# An antibody Fv against archaeal prefoldin subunit beta

Target, prefoldin subunit beta: MNDMSQEMQGKIMQFQQIQQQVQTIAQQKYQIDMQVTEIEKTLEELSKLKKGADIYKSVGTILVKNNDKDGLMKELEEKKETLGIRIKTLTNQEKTLREMHQNLQKELTEAFQKEKA

Starting Fv, heavy and light chains: VH: EVQLQESGPSLVKPSQTLSLTCSVTGDSVTDYAWSWIRKFPGNKLEYMGYIDYDGDAKYHPSLKSRISITRDTSKNQYYLQLNSVTTEDTATYYCASYPLDVWGAGTTVTVSS VL: DIVLTQSPATLSVTPGDSVSLSCRASQSVGQLLHWYQQKSHESPRLLIKYADTLLSGIPSRFSGSGSGTDFTLSINSVETEDFGMYFCQQSRFYPRTFGGGTKLEIK

A model of the two together, with the target as the first chain:
Amino acid sequence: MNDMSQEMQGKIMQFQQIQQQVQTIAQQKYQIDMQVTEIEKTLEELSKLKKGADIYKSVGTILVKNNDKDGLMKELEEKKETLGIRIKTLTNQEKTLREMHQNLQKELTEAFQKEKA
Amino acid sequence: EVQLQESGPSLVKPSQTLSLTCSVTGDSVTDYAWSWIRKFPGNKLEYMGYIDYDGDAKYHPSLKSRISITRDTSKNQYYLQLNSVTTEDTATYYCASYPLDVWGAGTTVTVSS
Amino acid sequence: DIVLTQSPATLSVTPGDSVSLSCRASQSVGQLLHWYQQKSHESPRLLIKYADTLLSGIPSRFSGSGSGTDFTLSINSVETEDFGMYFCQQSRFYPRTFGGGTKLEIK
Repeated sequence: MNDMSQEMQGKIMQFQQIQQQVQTIAQQKYQIDMQVTEIEKTLEELSKLKKGADIYKSVGTILVKNNDKDGLMKELEEKKETLGIRIKTLTNQEKTLREMHQNLQKELTEAFQKEKA
Repeated sequence: EVQLQESGPSLVKPSQTLSLTCSVTGDSVTDYAWSWIRKFPGNKLEYMGYIDYDGDAKYHPSLKSRISITRDTSKNQYYLQLNSVTTEDTATYYCASYPLDVWGAGTTVTVSS
Repeated sequence: DIVLTQSPATLSVTPGDSVSLSCRASQSVGQLLHWYQQKSHESPRLLIKYADTLLSGIPSRFSGSGSGTDFTLSINSVETEDFGMYFCQQSRFYPRTFGGGTKLEIK
């Protein structure tokens, strides 16, 4: 009786901890995806510009002229690649946590049915 | 301000090479990247490829073996060459700016015996 | 290649009706989804870029929404000049791909 109840309480606590970790990872993925989307839009807009067009970059409260379109595009592509690796890592971690969460849910459901009996 | 106009034959025989010209006015062909797109009967659009402002081209993987996109800076033109055409290449061909915000009027090419 | 599935294939309406056109991507394209209008014997015209950004000169009755895989083009109070084909196009993955189109026609 006490061993079953303590085991069930331990599983409930673990279930809640995993649920919180999944939510944190999802939030991190959302923030990174928004950064990637902004980079992608910027790259598409840069592709429309005439060769040698004036480009201004915001640095704090001032605009700084940057005439190196190709260098800026390369910098943005490298940042996008780095962020893509982070999303892939977080996606793998989320998959593992969701599998653990699903397994704990099954175990808790079975434990509740045994207590009713 | 930038204007694009396709030109070339309206009829090509199977196994021949389709050659189209896009004439660019309002700006230099070397200042931007440029695309070719085609629309098949039945309203299916296919992006064929582009040439960048350095003159390097990139192609749709399914066409890579028989497509060439080039340009002539002295004529302010860029070109599509499609080898070994079949009746399945019958389409309206468009030139456009690389991000597809400025399009030419289109030219219809029929591949038929 | 990224498949864009547009629905319905044909939409028959009376001028003054409000309509929504759907575009679904086979995997996420973020907001790199664009809408084009093509009338008979004309080239495509860009209406909306980046899912929801209306181009200058396009009537405000057009709007776009969506992100990821599900996108909508809305026309509030269709006018007679709006009849024609509508295509979505994604630019996140090479090659750029188009949807099969929705024909907007008079009832």

The site is a highly charged stretch of target helix from Asp33 to Lys48, the loop after it (Leu49, Lys50, Lys51) and nearby Asp70. The light chain lies along the helix and the heavy chain meets the loop. Residues marked heavy or light are the antibody's, numbered sequentially along each chain; all others are the target's. Every structure and outcome here is a model's prediction, not a measurement.

## Heavy CDR-H1, CDR-H2 and their neighbours

The starting design, the current lead for now, takes heavy D31N and Y53F with light L32F and R96I. Heavy Asp31 pairs with Lys50, heavy Tyr53 hydrogen-bonds to Asp70, light Leu32 rests on Glu40 and Lys41, and light Arg96 pairs with Glu44. Bottom line: much poorer predicted binding. The model cannot place this mutant reliably, perhaps because the groups behind two salt bridges and a hydrogen bond vanish together.

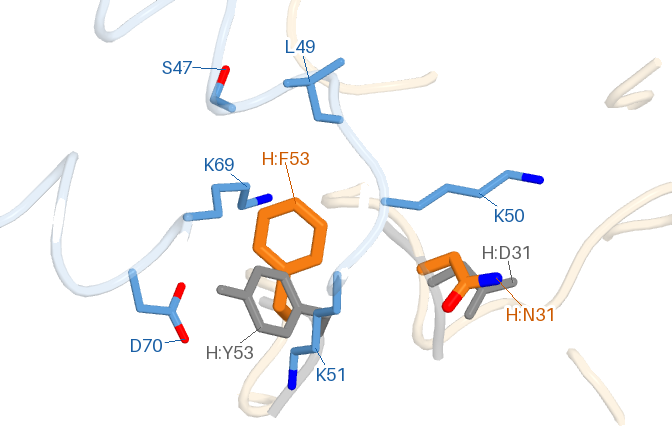
Heavy Y53F and D31N near target Lys50, Lys51 and Asp70, with old side chains gray, new ones orange and target residues blue. Here and below, any dashes link polar atoms that lie close in one sampled model; only those that persist from model to model count as bonds in the text.

The next mutant combines heavy Y32S and D54E with light L32I and R96H. Heavy Tyr32 lies against Leu49 and Lys50, heavy Asp54 pairs with Lys51, and the light positions again face Glu40, Lys41 and Glu44. If these substitutions are made, binding is likely to be far poorer. No dependable pose emerges; losing a ring and a full positive charge may both contribute.

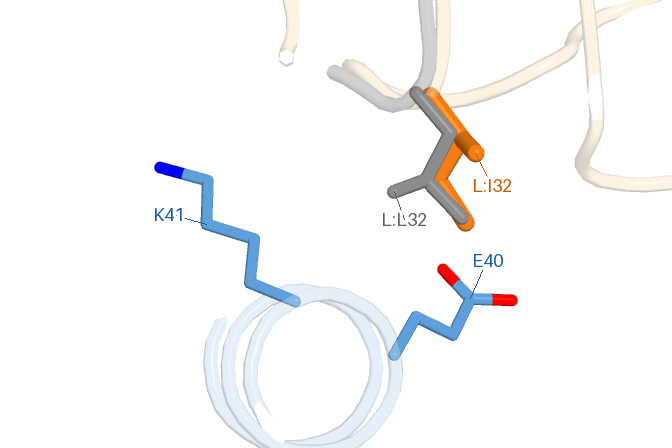
Light L32I beside target Glu40 and Lys41, laid onto the earlier pose.

Heavy T30S and Y53R alter a threonine that grazes Lys51 and the tyrosine spanning Lys51 and Asp70. This pair gives a tighter predicted binder than the current lead, and replaces it. The pose shifts. Heavy Arg53 forms a salt bridge with Asp70 and hydrogen-bonds to the backbone of Leu46, Ser47 and Leu49, while heavy Ser30 still only grazes Lys51. Arginine suits the end of a helix, where backbone carbonyls lack partners. That probably outweighs the salt bridges heavy Asp31 and Asp54 give up, although the arginine is not tested alone.

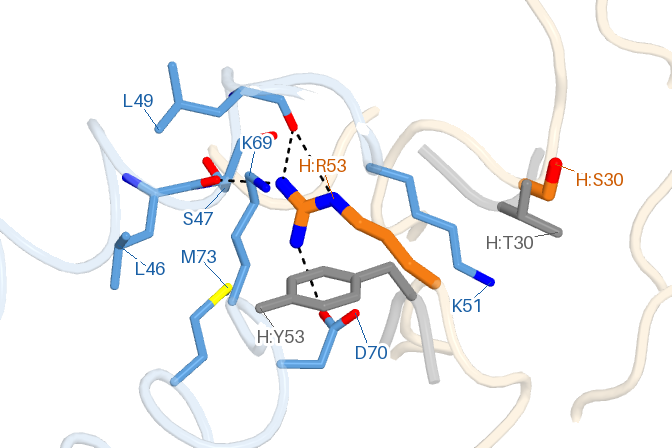
Heavy Y53R and T30S near target Leu46, Ser47, Leu49, Lys51 and Asp70, with the old binder laid onto the new pose.

Heavy Y32L and R53K come with light Y50R and F93L. In the shifted pose, heavy Tyr32 covers Lys48 through Lys50, heavy Arg53 links the helix end to Asp70, light Tyr50 touches Lys41 and Glu44, and light Phe93 sits on Gly84 and Ile87. The bottom line is poorer predicted binding. Heavy Lys53 misses Asp70 and the Ser47 backbone, and each leucine retains just one neighbour. A new bridge from light Arg50 to Glu44 apparently cannot compensate. Charge alone seems not to replace arginine's branched set of hydrogen-bond donors.

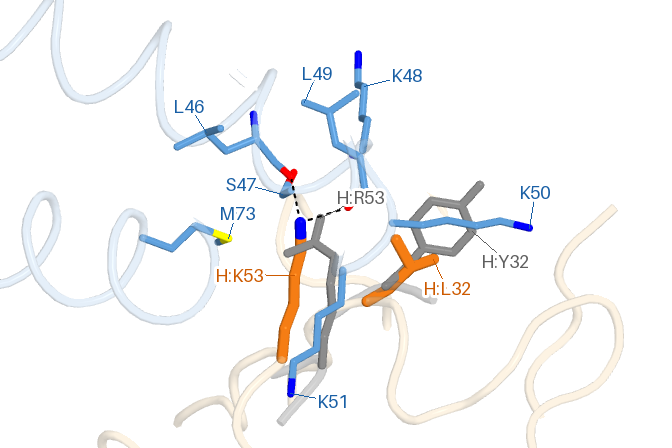
Heavy R53K and Y32L beside target Leu46 through Lys51 and Met73.

Heavy S30F enlarges a residue at the edge of Lys51, and heavy Y98G removes a tyrosine that lies on Ser47 and Met73 and hydrogen-bonds to Glu77. With both made, binding is expected to be much poorer. The model finds no trustworthy pose. Glycine would leave a gap between two target helices and loosen CDR-H3, though the added phenylalanine may also interfere.

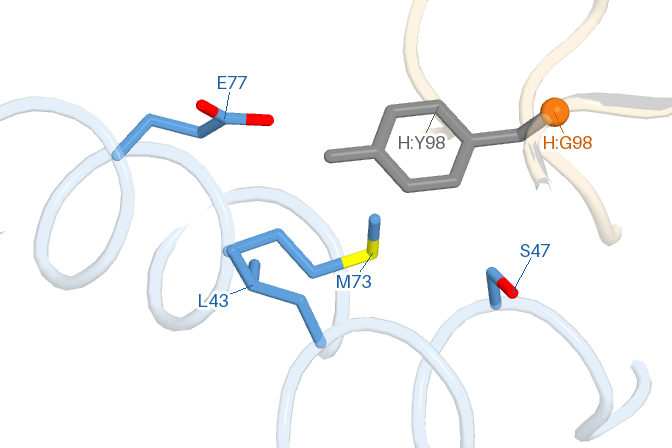
Heavy Y98G near target Leu43, Ser47, Met73 and Glu77, laid onto the earlier pose.

Heavy D31Y and light Y50K follow. The aspartate touches Lys50 and bonds backbone to backbone with Lys51; the tyrosine rests on Lys41 and hydrogen-bonds to Glu44. The result is a far looser predicted binder than the current lead. Its placement is uncertain, but removing an acid near Lys50 and adding a base near Lys41 could both be unfavorable.

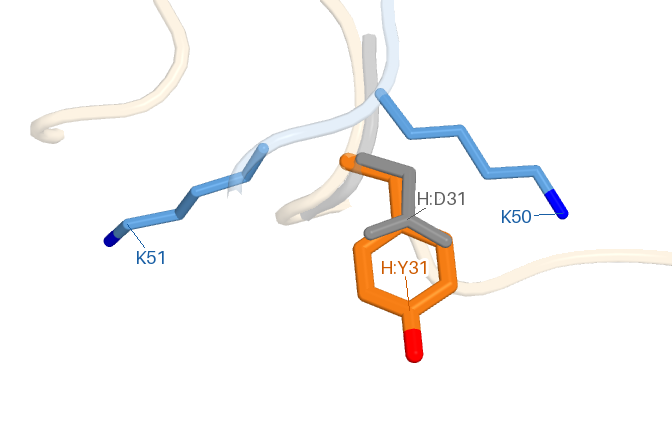
Heavy D31Y beside target Lys50 and Lys51.

## The light chain along the helices

Light L32E, T53E, S91T and F93Y arrive together. Light Leu32 touches Val36, Thr37 and Glu40, and light Thr53 has no lasting partner. Light Ser91 hydrogen-bonds to Glu40 and, through its backbone, to Lys80, while light Phe93 covers Gly84 and Ile87. Bottom line: improved predicted binding, and this mutant becomes the current lead. Light Glu32 bridges to Lys80 despite lying near Glu40, and light Glu53 bridges to Lys41. Light Thr91 keeps the Lys80 bond, and light Tyr93 touches Gly84 and Lys88. Matching two target lysines with acids plausibly explains the gain, even as heavy Lys58 and Asp101 lose bridges.

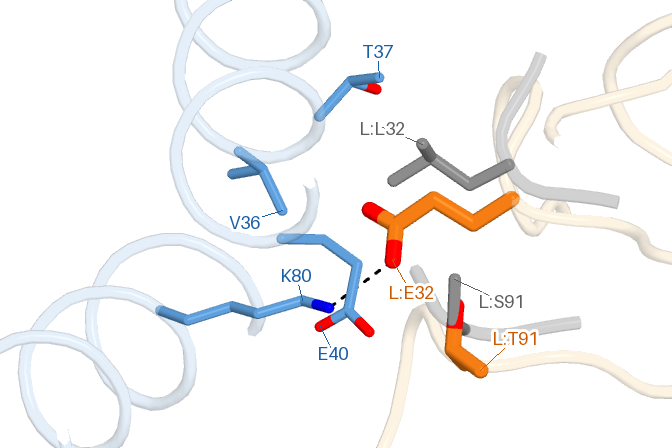
Light L32E and S91T among target Val36, Thr37, Glu40 and Lys80.

Light E32V and T91S change two residues that touch Glu40 and engage Lys80. If they are made, binding is likely to be poorer. Light Val32 rests on Thr37 and Glu40, light Ser91 scarcely reaches Glu40, and both links to Lys80 disappear, as do two heavy-chain bonds to Glu77. Holding Lys80 seems worth more than relieving the repulsion from Glu40.

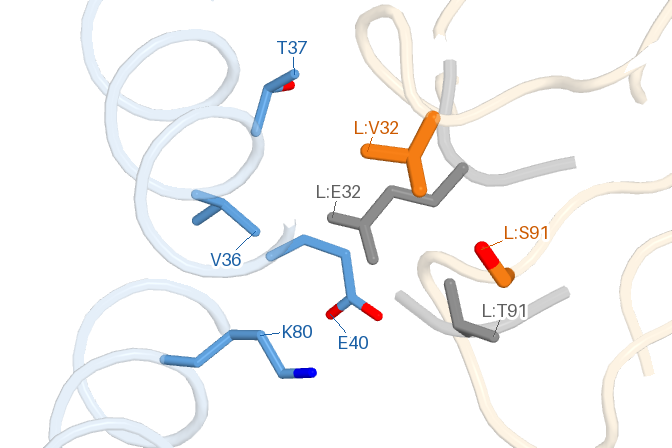
Light E32V and T91S among target Val36, Thr37, Glu40 and Lys80.

Heavy R53Y restores tyrosine where arginine binds the helix end and Asp70, and light E32D shortens the acid paired with Lys80. This mutant is computed to bind far more loosely than the current lead. Heavy Tyr53 leans on Lys69, Asp70 and Met73 without the arginine's polar bonds. Light Asp32 hydrogen-bonds to Thr37 and stays near Glu40 but misses Lys80, so it likely keeps the repulsion without the reward.

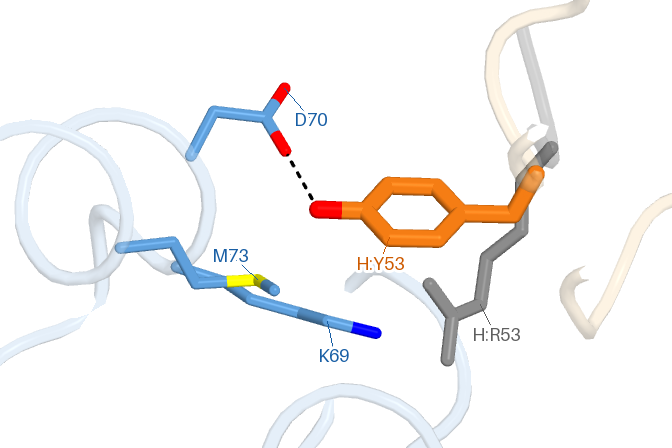
Heavy R53Y near target Lys69, Asp70 and Met73, with the old binder laid onto the new pose.

Light Y50V and R96Y replace a tyrosine touching Glu40, Lys41 and Glu44 and an arginine now paired with Glu40. The bottom line is much poorer predicted binding. No pose is reliable. Valine offers little surface and no hydroxyl, and removing a positive charge beside this acidic patch may add to the cost.

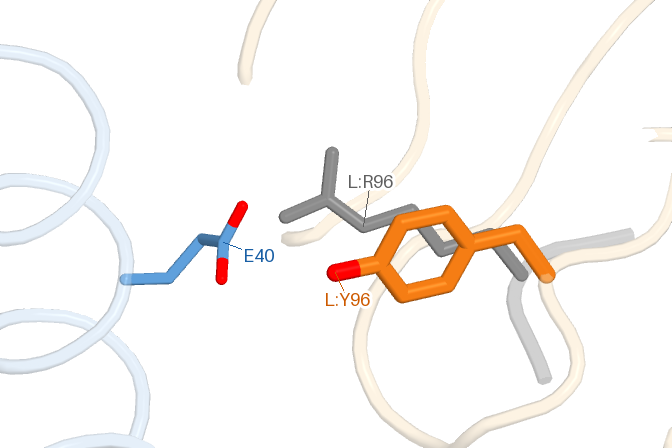
Light R96Y beside target Glu40, laid onto the earlier pose.

## CDR-H3 and the surrounding loops

Heavy Y50H, Y98E and D101G are joined by light T91I. Heavy Tyr50 hydrogen-bonds to Glu77, heavy Tyr98 lies on Ser47 and Met73, heavy Asp101 brushes Lys48, and light Thr91 engages Glu40 and Lys80. With these substitutions, binding is likely to be far poorer. None of the three new heavy residues holds a contact, and light Ile91 touches Glu40 but loses Lys80. The centre of the interface appears to come loose.

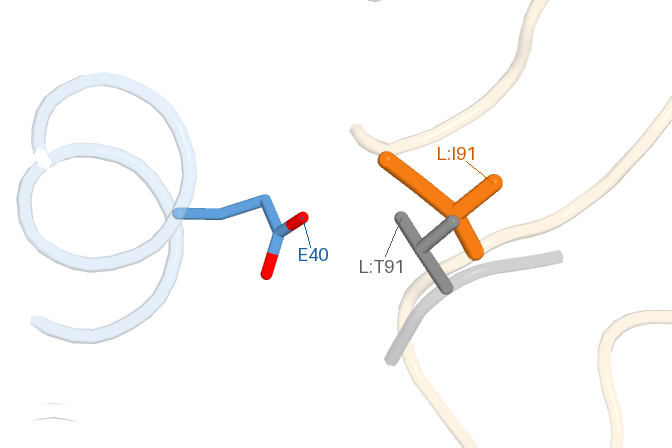
Light T91I beside target Glu40.

Heavy Y32R and R53T accompany light Q27M and G30T. The heavy pair grips the target loop, the helix end and Asp70; the light pair only skims Lys88 and Asp33. The outcome is a much looser predicted binder than the current lead. Heavy Arg32 makes only glancing contacts, and heavy Thr53 bonds to Asp70 but not to the helix end. Light Met27 meets target Thr91 and light Thr30 meets Asp33, but these peripheral gains probably cannot offset the released loop.

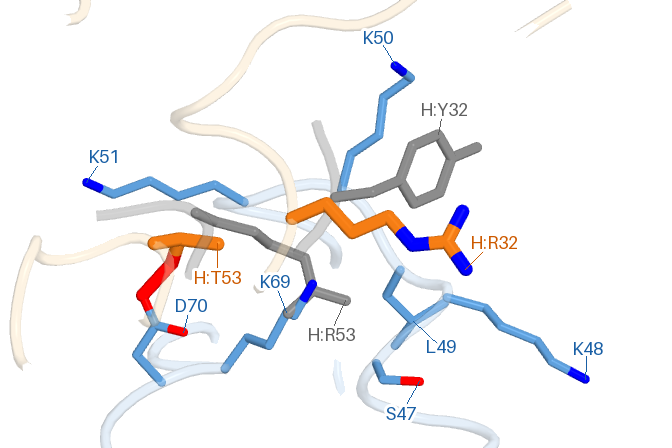
Heavy R53T and Y32R near target Ser47 through Lys51, Lys69 and Asp70.

Heavy Y50K and P99A come with light R96K. The tyrosine hydrogen-bonds to Glu77, the proline rests on Lys48, and the arginine pairs with Glu40. Bottom line: improved predicted binding, making this the current lead. Heavy Lys50 forms a salt bridge with Glu77, which heavy Lys58 releases. Heavy Ala99 makes only faint contacts, while heavy Asp101 regains its bridge to Lys48. These pairings may explain the gain. Light Lys96 has no stable partner, so the arginine's bridge is dispensable here, though the positive charge might still matter.

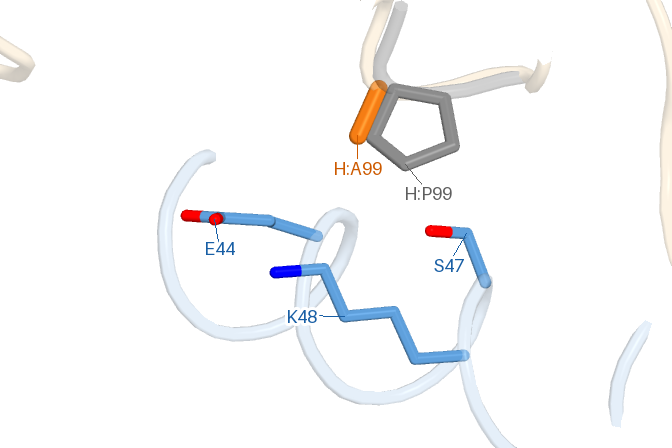
Heavy P99A near target Glu44, Ser47 and Lys48.

Heavy D31E, Y32L and Y98N are combined with light R92P. The first two positions hold the target loop, heavy Tyr98 spans Ser47, Met73 and Glu77, and light Arg92 binds Asp33, Val36 and Thr37. If all four are made, binding is expected to be much poorer. The model cannot settle on a pose. Two rings are gone, and proline can supply neither arginine's charge nor its hydrogen bonds, so there are several possible causes.

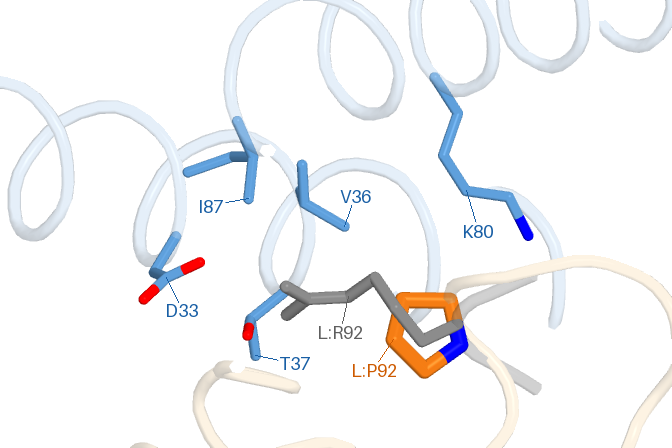
Light R92P near target Asp33, Val36 and Thr37.

Heavy Y32T shrinks the ring covering Lys48 through Lys50, and light E53R reverses the charge paired with Lys41. Together they give a looser predicted binder than the current lead. Heavy Thr32 bonds to the Ser47 backbone but leaves the loop, as does heavy Asp31. Light Arg53 loses Lys41 and merely brushes Glu44. Either loss could account for the decline.

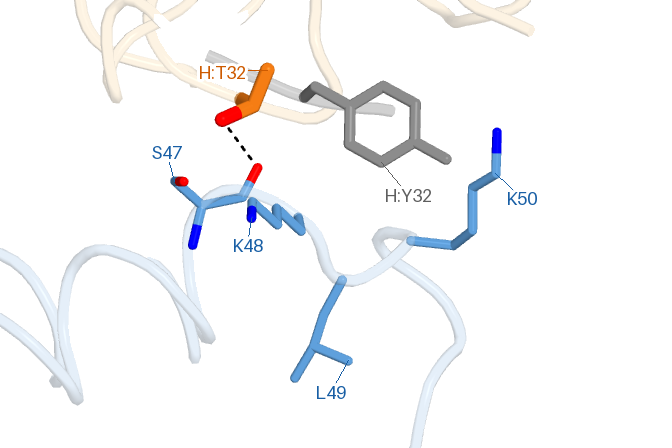
Heavy Y32T beside target Ser47 through Lys50.

Heavy D54E and Y98F are paired with light G30D and Y50I. Heavy Asp54 sits near Asp68 and bonds through its backbone to Asp70, and light Gly30 skims Asp33. Heavy Tyr98 and light Tyr50 hydrogen-bond to Glu77 and Glu44, respectively. The bottom line is far poorer predicted binding. Without a credible pose, the suspects are two missing hydroxyls and a new acid near Asp33.

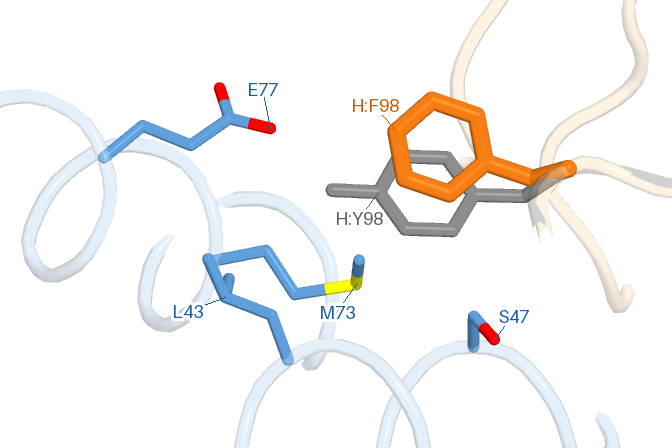
Heavy Y98F near target Leu43, Ser47, Met73 and Glu77, laid onto the earlier pose.

Light E32D, T91S and R92L alter two partners of Lys80 and the arginine bound to Asp33 and Thr37. If these are made, binding is likely to be much poorer. Light Asp32 again misses Lys80, and light Leu92 touches Val36 and Lys80 without polar bonds. Light Ser91 keeps both of threonine's contacts this time, which points to the two lost salt bridges as the likelier cause.

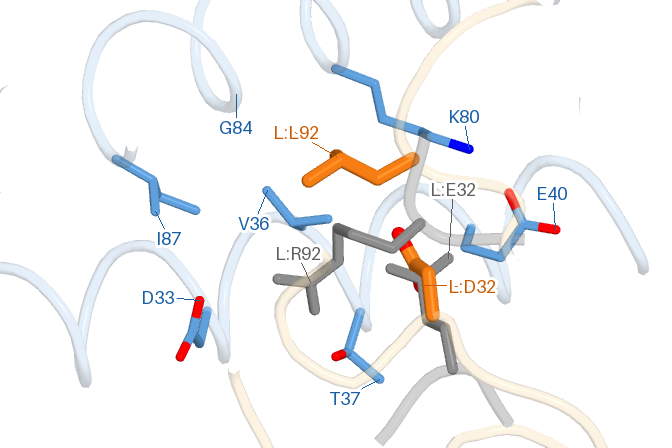
Light R92L and E32D near target Asp33, Val36, Thr37, Glu40 and Lys80.

## What the target asks of a binder

The best design carries heavy T30S, Y50K, Y53R and P99A with light L32E, T53E, S91T, F93Y and R96K. It is predicted to bind far better than the start, with a confidently modelled interface.

Final Fv: VH: EVQLQESGPSLVKPSQTLSLTCSVTGDSVSDYAWSWIRKFPGNKLEYMGKIDRDGDAKYHPSLKSRISITRDTSKNQYYLQLNSVTTEDTATYYCASYALDVWGAGTTVTVSS VL: DIVLTQSPATLSVTPGDSVSLSCRASQSVGQELHWYQQKSHESPRLLIKYADELLSGIPSRFSGSGSGTDFTLSINSVETEDFGMYFCQQTRYYPKTFGGGTKLEIK

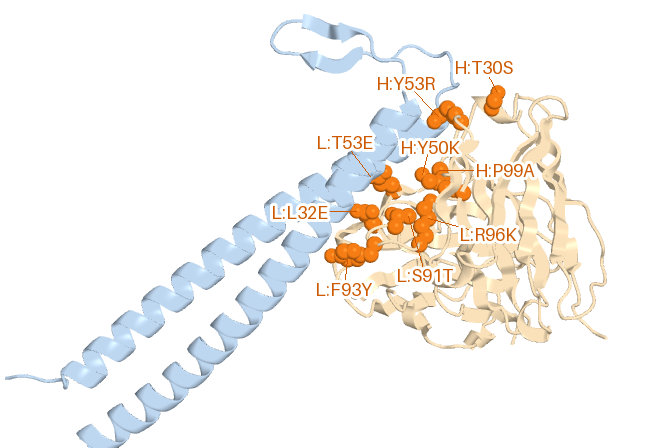
The final complex, with the target pale blue, the binder pale orange and side chains that differ from the start as orange spheres.

Substitutions are always tested in groups, so each preference is an inference. The predictions favor long side chains that complement the target's charges: heavy Arg53 for Asp70 and the backbone at the helix end, heavy Lys50 for Glu77, light Glu32 for Lys80, light Glu53 for Lys41, and light Arg92 for Asp33. They also favor keeping heavy Asp31 against the target loop, along with three tyrosines: heavy Tyr32 over Lys48 through Lys50, heavy Tyr98 across Ser47, Met73 and Glu77, and light Tyr50 on Glu40, Lys41 and Glu44.

The predictions argue against replacing those tyrosines, shortening light Glu32, reversing the charge at light position 53, or putting an uncharged residue at light 92 or 96. Even lysine appears a poor stand-in for heavy Arg53. Nearby like charges seem tolerable when the same residue also reaches an opposite charge, as light Glu32 does between Glu40 and Lys80.